Interviewer: What surface of the target does this binder cover?

Designer: An exposed strand edge, with neighbouring helices and loops, on D,D-heptose 1,7-bisphosphate phosphatase from a Deltaproteobacteria bacterium. Every structure and binding effect we discuss is computed, not measured.

Interviewer: The target's sequence is: MFVDRDGTLNREVHYLASVAGLRLLPGVAAAIRRLGDAGFAIVLVTNQSGVARGRMTLATVDAIHAELARRLAARGAMLAGIYVCPHHPDAGAPPLRRRCQCRKPAPGLVRRAARDLGLDLARSYCVGDGAVDLGLAAATGTRGVLVLTGHGRATRRALDGRLPVAHVAANFRAAAKWIIDDAERSAPRRRR

The starting minibinder, 63 residues long, is: MELKELSEKLYSRGYAAEGIRFQGEITYRFYEYDDDNYVIAKVKDDKVLEIKSNNEEILKLLQ

Structure prediction before any mutation:
Amino acid sequence: MFVDRDGTLNREVHYLASVAGLRLLPGVAAAIRRLGDAGFAIVLVTNQSGVARGRMTLATVDAIHAELARRLAARGAMLAGIYVCPHHPDAGAPPLRRRCQCRKPAPGLVRRAARDLGLDLARSYCVGDGAVDLGLAAATGTRGVLVLTGHGRATRRALDGRLPVAHVAANFRAAAKWIIDDAERSAPRRRR
Amino acid sequence: MELKELSEKLYSRGYAAEGIRFQGEITYRFYEYDDDNYVIAKVKDDKVLEIKSNNEEILKLLQ
Repeated sequence: MFVDRDGTLNREVHYLASVAGLRLLPGVAAAIRRLGDAGFAIVLVTNQSGVARGRMTLATVDAIHAELARRLAARGAMLAGIYVCPHHPDAGAPPLRRRCQCRKPAPGLVRRAARDLGLDLARSYCVGDGAVDLGLAAATGTRGVLVLTGHGRATRRALDGRLPVAHVAANFRAAAKWIIDDAERSAPRRRR
Repeated sequence: MELKELSEKLYSRGYAAEGIRFQGEITYRFYEYDDDNYVIAKVKDDKVLEIKSNNEEILKLLQ
């Protein structure tokens, strides 16, 4: 299972650039724990173009992710991995200003995570609040779930039927419940 | 070496990076696409622990 960070797991604050600004959304740790108990590997996949734009460094992004993982682990919620694209194709400074294969909706981070962790993408989900997360699902053959936290309500209103959406959930907790139920209906496989 | 120092050296040579974290250890993958070169660095607490590359010249520079 592949999950967005901002607006999905934590409060959207536009270019979160410090550990002090990190705020988990309600129910996220419990939802991740339930997914883990159901046999999912939970993988964070995030675009952090603030690095390309000079708003923060890779070390700062890592410090934020270390604290996020620590807060989740304190509540029994484990991330299997965190995958980050620091690039932007049109903004920021070279060489981080670039067209890459890792910036969502490009599939590079998901494909790398699947290889690294032995994940079956046909049984996997992408969850996020943006069109890039739905586009990522389409590009990887995973099922896209839109959450209405963060930018999700605006994303839903902007949908025109072009991007497949397997489900729309009020928040990540509701998305996790739906995913567990959907996986049971779709017939059990080894790993997702 | 510190991650910031590694990053600055590789960025100055046209590499760009992504970060991958597993259980407290981070792997940064730096790519230079013109010549299909890469540097893979394991990092803990902002310290570079290991470096792998297909480019012997960059490995010598990073010592």

How do they meet?

Designer: The binder's first strand forms backbone hydrogen bonds with target Ile82 and Val84, while its Glu18 and Arg21 form salt bridges with target Arg112 and Asp62, respectively. Each candidate modifies the working design, the best so far, and only improvements carry forward.

Interviewer: What is your verdict on arginine in place of Leu3, with glutamate in place of Tyr31?

Designer: A predicted hindrance. Leu3, in the binder's first helix, rests against target Leu58 and Ala59, while Tyr31 only grazes the target. No reliable pose emerges. Losing a hydrophobic contact may hurt, but neither mutation is isolated.

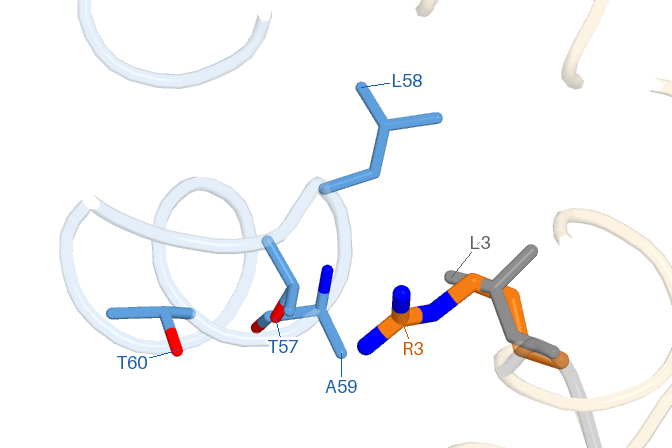
Arginine in place of Leu3, overlaid on the earlier pose near target Leu58 and Ala59, with the old side chain gray, the new orange and target residues blue. Here and below, any dashes link polar atoms that lie close in one sampled model; the text goes by what most predictions agree on, which may be fewer bonds.

Interviewer: Imagine leucine in place of Gly19 and lysine in place of Tyr33. How does affinity compare?

Designer: It is predicted to be higher, and both mutations stay. Leu19 keeps the backbone bond to target Val84 and adds packing against Val84 and Leu58, plausibly covering a hydrophobic patch that glycine leaves bare. Binder loop position 33 trades contact with target Arg98 for a brush with Gln101. The credit cannot be divided.

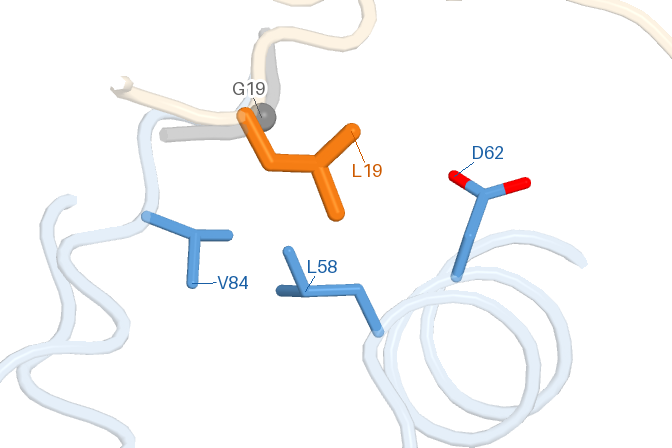
Leucine in place of Gly19, near target Leu58, Asp62 and Val84.

Interviewer: Tell me what phenylalanine in place of Tyr15 does to affinity.

Designer: It lowers predicted affinity. Either ring in this binder loop only skims the target, so local contacts explain little. Elsewhere, binder Arg29 loses its salt bridge to target Asp116, which may contribute.

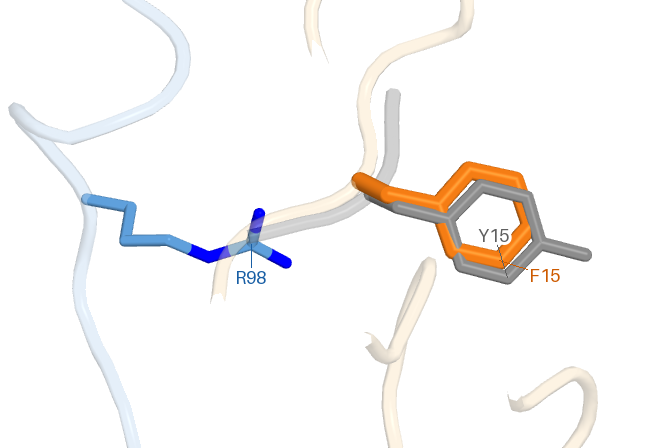
Phenylalanine in place of Tyr15, near target Arg98, with the old binder overlaid on the new pose.

Interviewer: Is tryptophan in place of Ala17, with aspartate in place of Arg29, a help or a hindrance?

Designer: A large predicted hindrance, with no dependable pose. Ala17 hydrogen-bonds through its backbone to target His87, where tryptophan may be too bulky. Aspartate would replace an attraction to target Asp116 with repulsion. Either could be responsible.

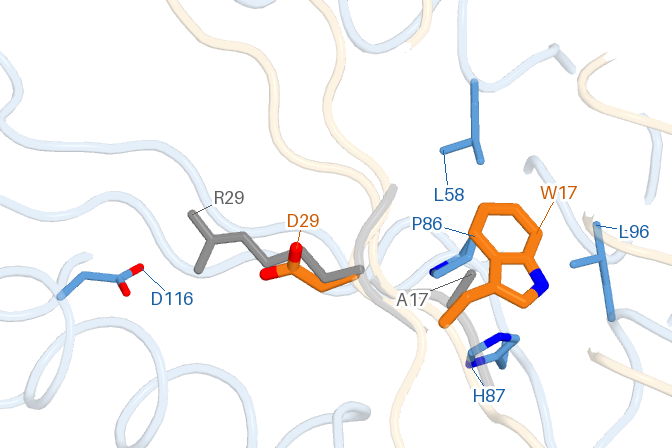
Tryptophan in place of Ala17 and aspartate in place of Arg29, overlaid on the earlier pose near target His87 and Asp116.

Interviewer: Suppose we put proline in place of Ala16 and leucine in place of Arg29. How does that compare?

Designer: Expected affinity is much lower, and placement is uncertain. Ala16 lies against target Arg98. Proline might distort the binder's first strand, and leucine cannot keep the salt bridge to target Asp116.

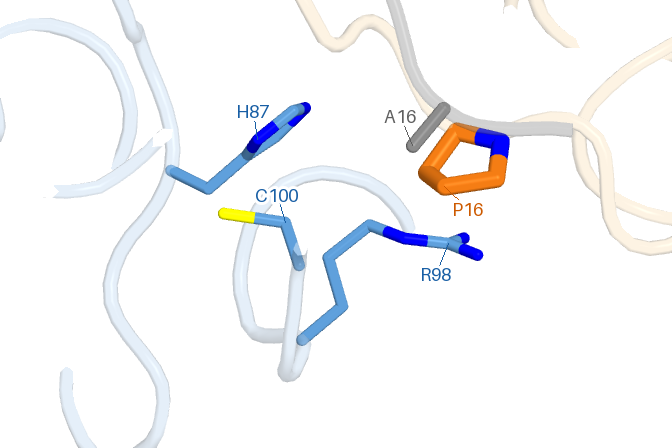
Proline in place of Ala16, overlaid on the earlier pose near target His87, Arg98 and Cys100.

Interviewer: What does lysine in place of Arg21 do?

Designer: It sharply lowers predicted affinity, leaving no trustworthy pose. Arg21 pairs with target Asp62 and nestles against Ala66 and Ile82. Lysine keeps the charge, so arginine's reach and flat, hydrogen-bonding tip probably matter.

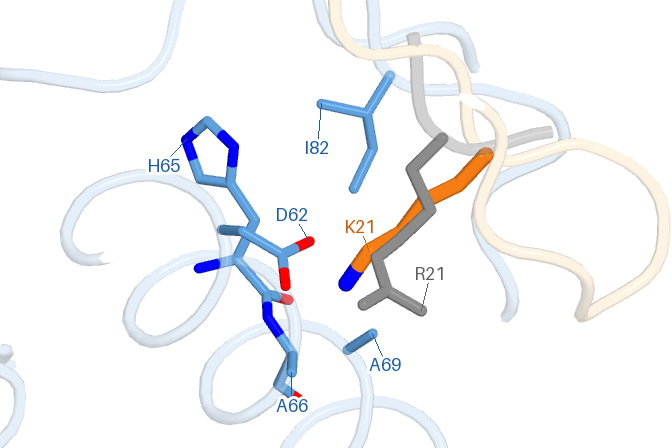
Lysine in place of Arg21, near target Asp62, Ala66 and Ile82.

Interviewer: Your verdict on tyrosine in place of Leu19?

Designer: A major hindrance in the prediction, with no settled pose. Leucine fits against target Leu58 and Val84, and a larger, rigid ring may crowd that space and disturb the strand pairing.

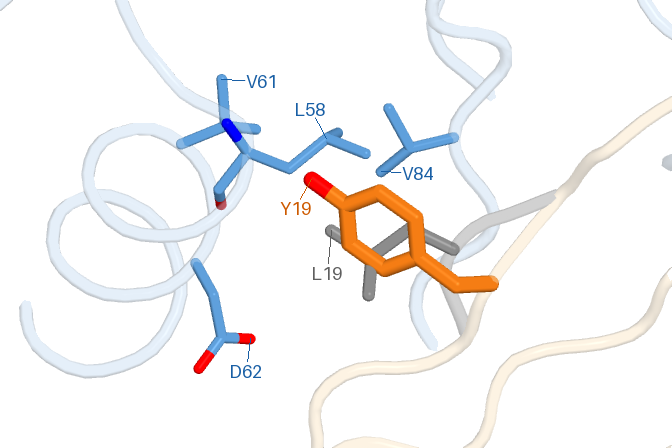
Tyrosine in place of Leu19, overlaid on the earlier pose near target Leu58 and Val84.

Interviewer: Picture glutamate in place of Ala16 and valine in place of Tyr31. Where does affinity land?

Designer: Far below the working design's, by computation. The original residues touch target Arg98 and Arg112, respectively. Glutamate near arginine sounds attractive, and valine gives up a broad ring, but without a credible pose the cause stays open.

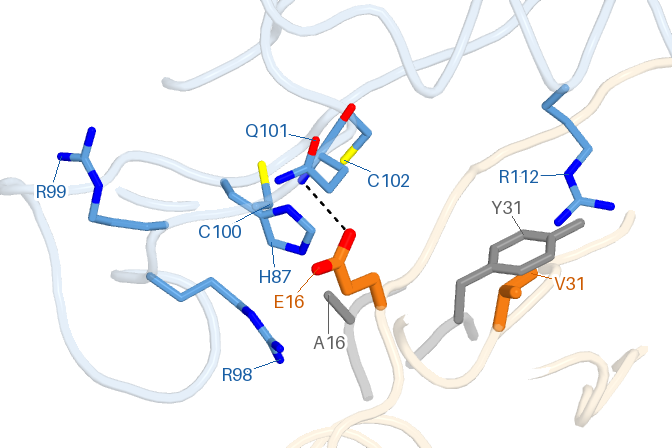
Glutamate in place of Ala16 and valine in place of Tyr31, near target Arg98 and Arg112.

Interviewer: Tell me what asparagine in place of Ala16 does.

Designer: It raises predicted affinity and joins the working design. Where alanine simply touches target Arg98, asparagine also hydrogen-bonds to it and reaches His87 and Cys100. Binder Tyr11 gains a backbone hydrogen bond to that arginine too. A compact amide seems well suited to these polar loops.

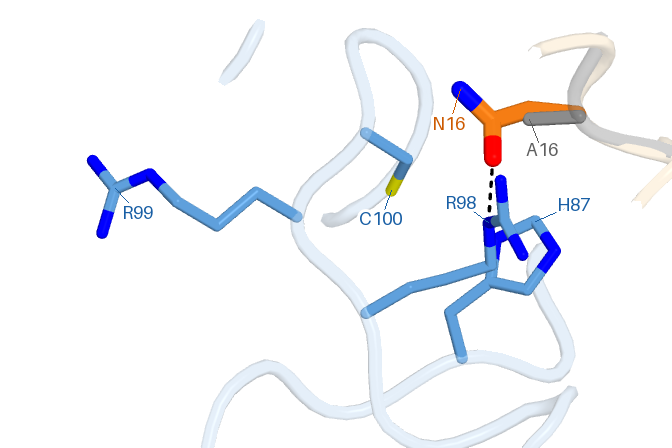
Asparagine in place of Ala16, near target His87, Arg98 and Cys100.

Interviewer: Does leucine in place of Ala17 help, hinder or neither?

Designer: It is a large predicted help, and is kept. The backbone bond to target His87 remains, and leucine adds contact with Leu58 and Pro86, probably burying more hydrophobic surface. Meanwhile, binder Tyr31 gains a hydrogen bond to the backbone of target Gln101, although binder Arg29 loses its salt bridge.

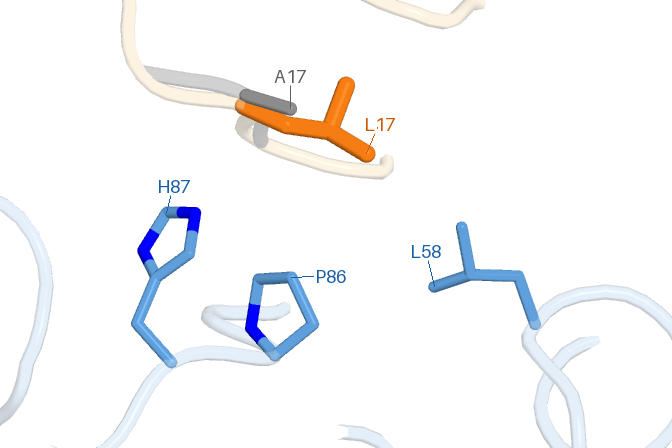
Leucine in place of Ala17, near target Leu58, Pro86 and His87.

Interviewer: Imagine a candidate differing only by tryptophan in place of Arg29. How does it compare?

Designer: Its modelled affinity is much lower. Arg29, on the binder's second strand, lies against target Arg112 despite their like charges. Tryptophan instead meets target Asp62, His65 and Ala66 in a different pose, suggesting that the original arrangement accommodates it poorly.

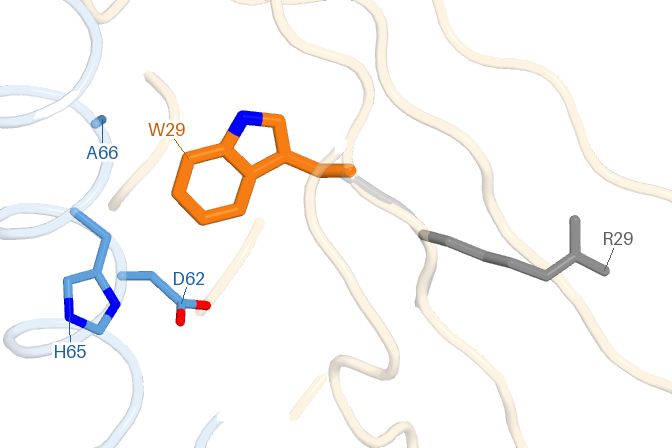
Tryptophan in place of Arg29, near target Asp62, His65 and Ala66, with the old binder overlaid on the new pose.

Interviewer: What does tryptophan in place of Arg29 do alongside arginine in place of Tyr31?

Designer: The pair greatly lowers expected affinity and gives no clear pose. Tyr31 rests on target Gln101 and Cys102 and hydrogen-bonds to their backbone. Arginine may forfeit that fit, though the tryptophan alone already does badly.

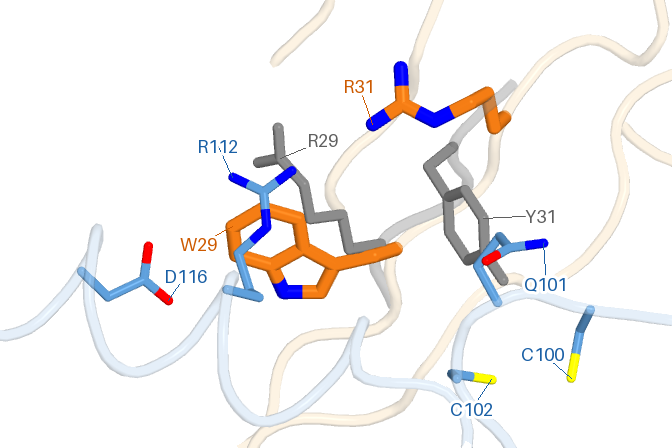
Arginine in place of Tyr31 and tryptophan in place of Arg29, near target Gln101, Cys102 and Arg112.

Interviewer: How do you judge arginine in place of Leu19, with asparagine in place of Arg21?

Designer: As a severe predicted hindrance, with the pose unresolved. Arginine would bring charge onto target Leu58 and Val84, while short, neutral asparagine cannot form the salt bridge to Asp62. Both are plausible costs.

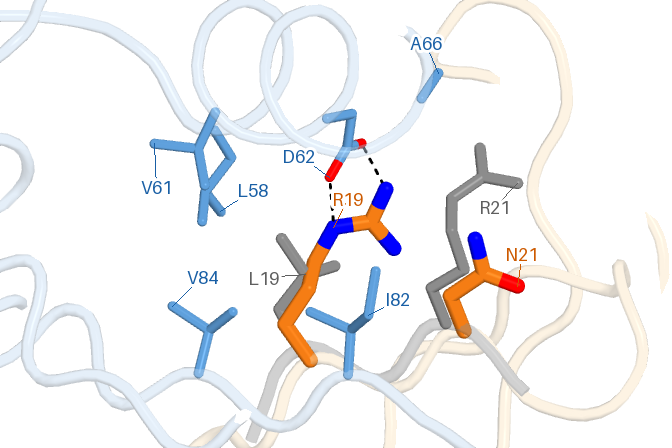
Arginine in place of Leu19 and asparagine in place of Arg21, near target Leu58, Asp62 and Val84.

Interviewer: Consider leucine in place of Tyr11 and valine in place of Glu18. How does affinity compare?

Designer: It is computed to be far lower. Leu11, in the binder's first helix, still touches target Pro95 and Arg98 but loses Leu96 and His87, including the hydrogen bond to the latter. Val18 retains target Cys102 and Leu109 but loses the Arg112 salt bridge. Either polar loss could matter.

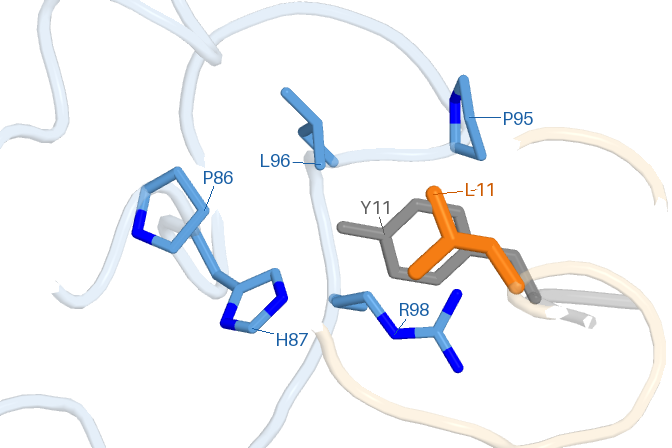
Leucine in place of Tyr11, near target His87, Pro95, Leu96 and Arg98.

Interviewer: Tell me what tryptophan in place of Tyr11 does.

Designer: It leaves predicted affinity about the same, so tyrosine stays. Tryptophan gives up target His87 and the packing against Arg98, but keeps Pro95 and Leu96 and reaches Leu58. New hydrophobic contact may offset the losses.

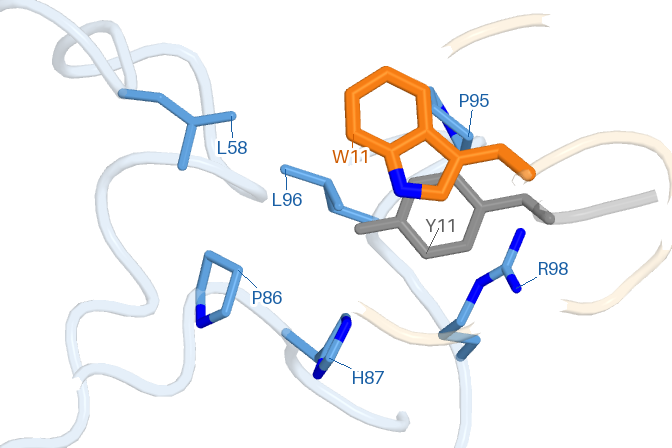
Tryptophan in place of Tyr11, near target Leu58, His87, Pro95 and Leu96.

Interviewer: Your verdict on valine in place of Ile26, with aspartate in place of Glu32?

Designer: A predicted help, so both carry forward. Binder position 26 touches target Asp62 before and after, loop position 32 has no consistent partner, and binder Leu17 loses contact with target Leu58. These contacts do not explain the gain.

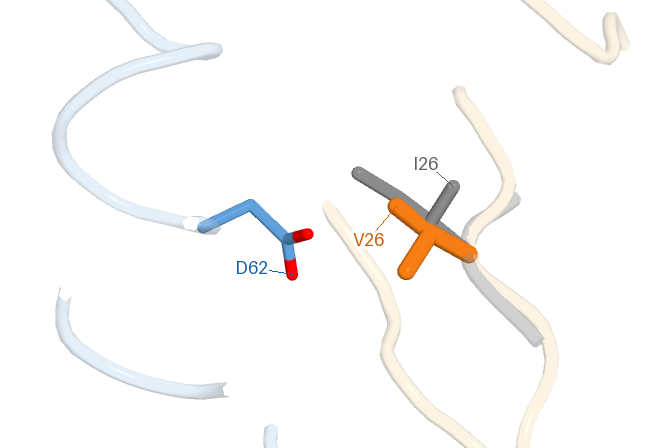
Valine in place of Ile26, near target Asp62.

Interviewer: Imagine proline in place of Leu17. How does that candidate compare?

Designer: Its predicted affinity is much lower. Proline keeps a backbone bond to target His87 and exchanges Pro86 for Leu58 and Leu96. However, binder Tyr11 loses its hold on target His87 and Leu96, so the constrained backbone may be displacing neighbouring contacts.

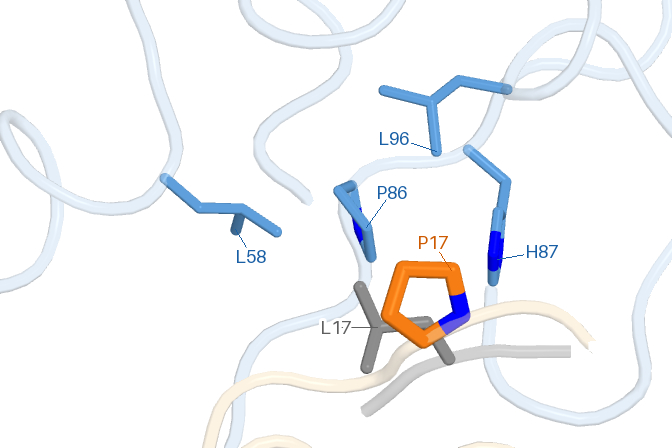
Proline in place of Leu17, near target Leu58, Pro86, His87 and Leu96.

Interviewer: Which design is best overall?

Designer: The one carrying Asn16, Leu17, Leu19, Val26, Asp32 and Lys33. It is predicted to bind far better than the start, with a confidently modelled interface. Its sequence is: MELKELSEKLYSRGYNLELIRFQGEVTYRFYDKDDDNYVIAKVKDDKVLEIKSNNEEILKLLQ

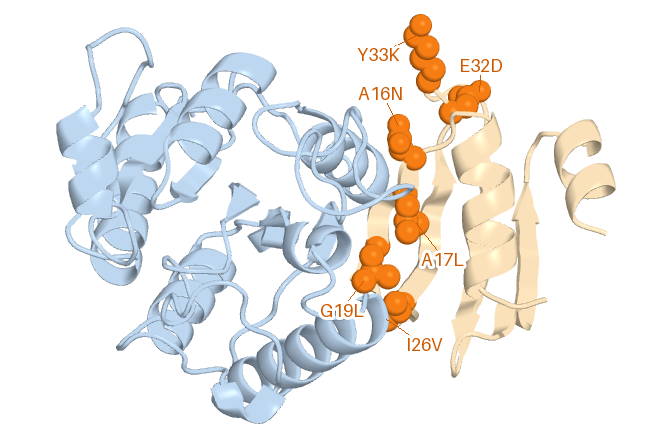
The final complex, with the target pale blue, the binder pale orange and side chains that differ from the start as orange spheres.

Interviewer: What does this target want from a binder?

Designer: The predictions favor a strand anchored by backbone hydrogen bonds from binder positions 17, 19 and 21 to target His87, Val84 and Ile82. Along it, they favor asparagine at 16 for target Arg98, leucine at 17 for target Pro86, and leucine at 19 for target Leu58 and Val84. Binder Glu18 and Arg21 supply salt bridges to target Arg112 and Asp62. On the flanks, tyrosine or tryptophan at binder position 11 covers target Pro95 and Leu96, while binder Tyr31 engages the backbone of target Gln101 and Cys102.

Within the binder, the predictions disfavor phenylalanine at 15, proline at 17, tyrosine at 19, tryptophan at 29 and even lysine at 21. Evidence against the other unfavorable mutations is weaker, because they come in pairs. Overall, they favor medium-sized hydrophobic side chains along the paired strand, with its backbone bonds and salt bridges preserved.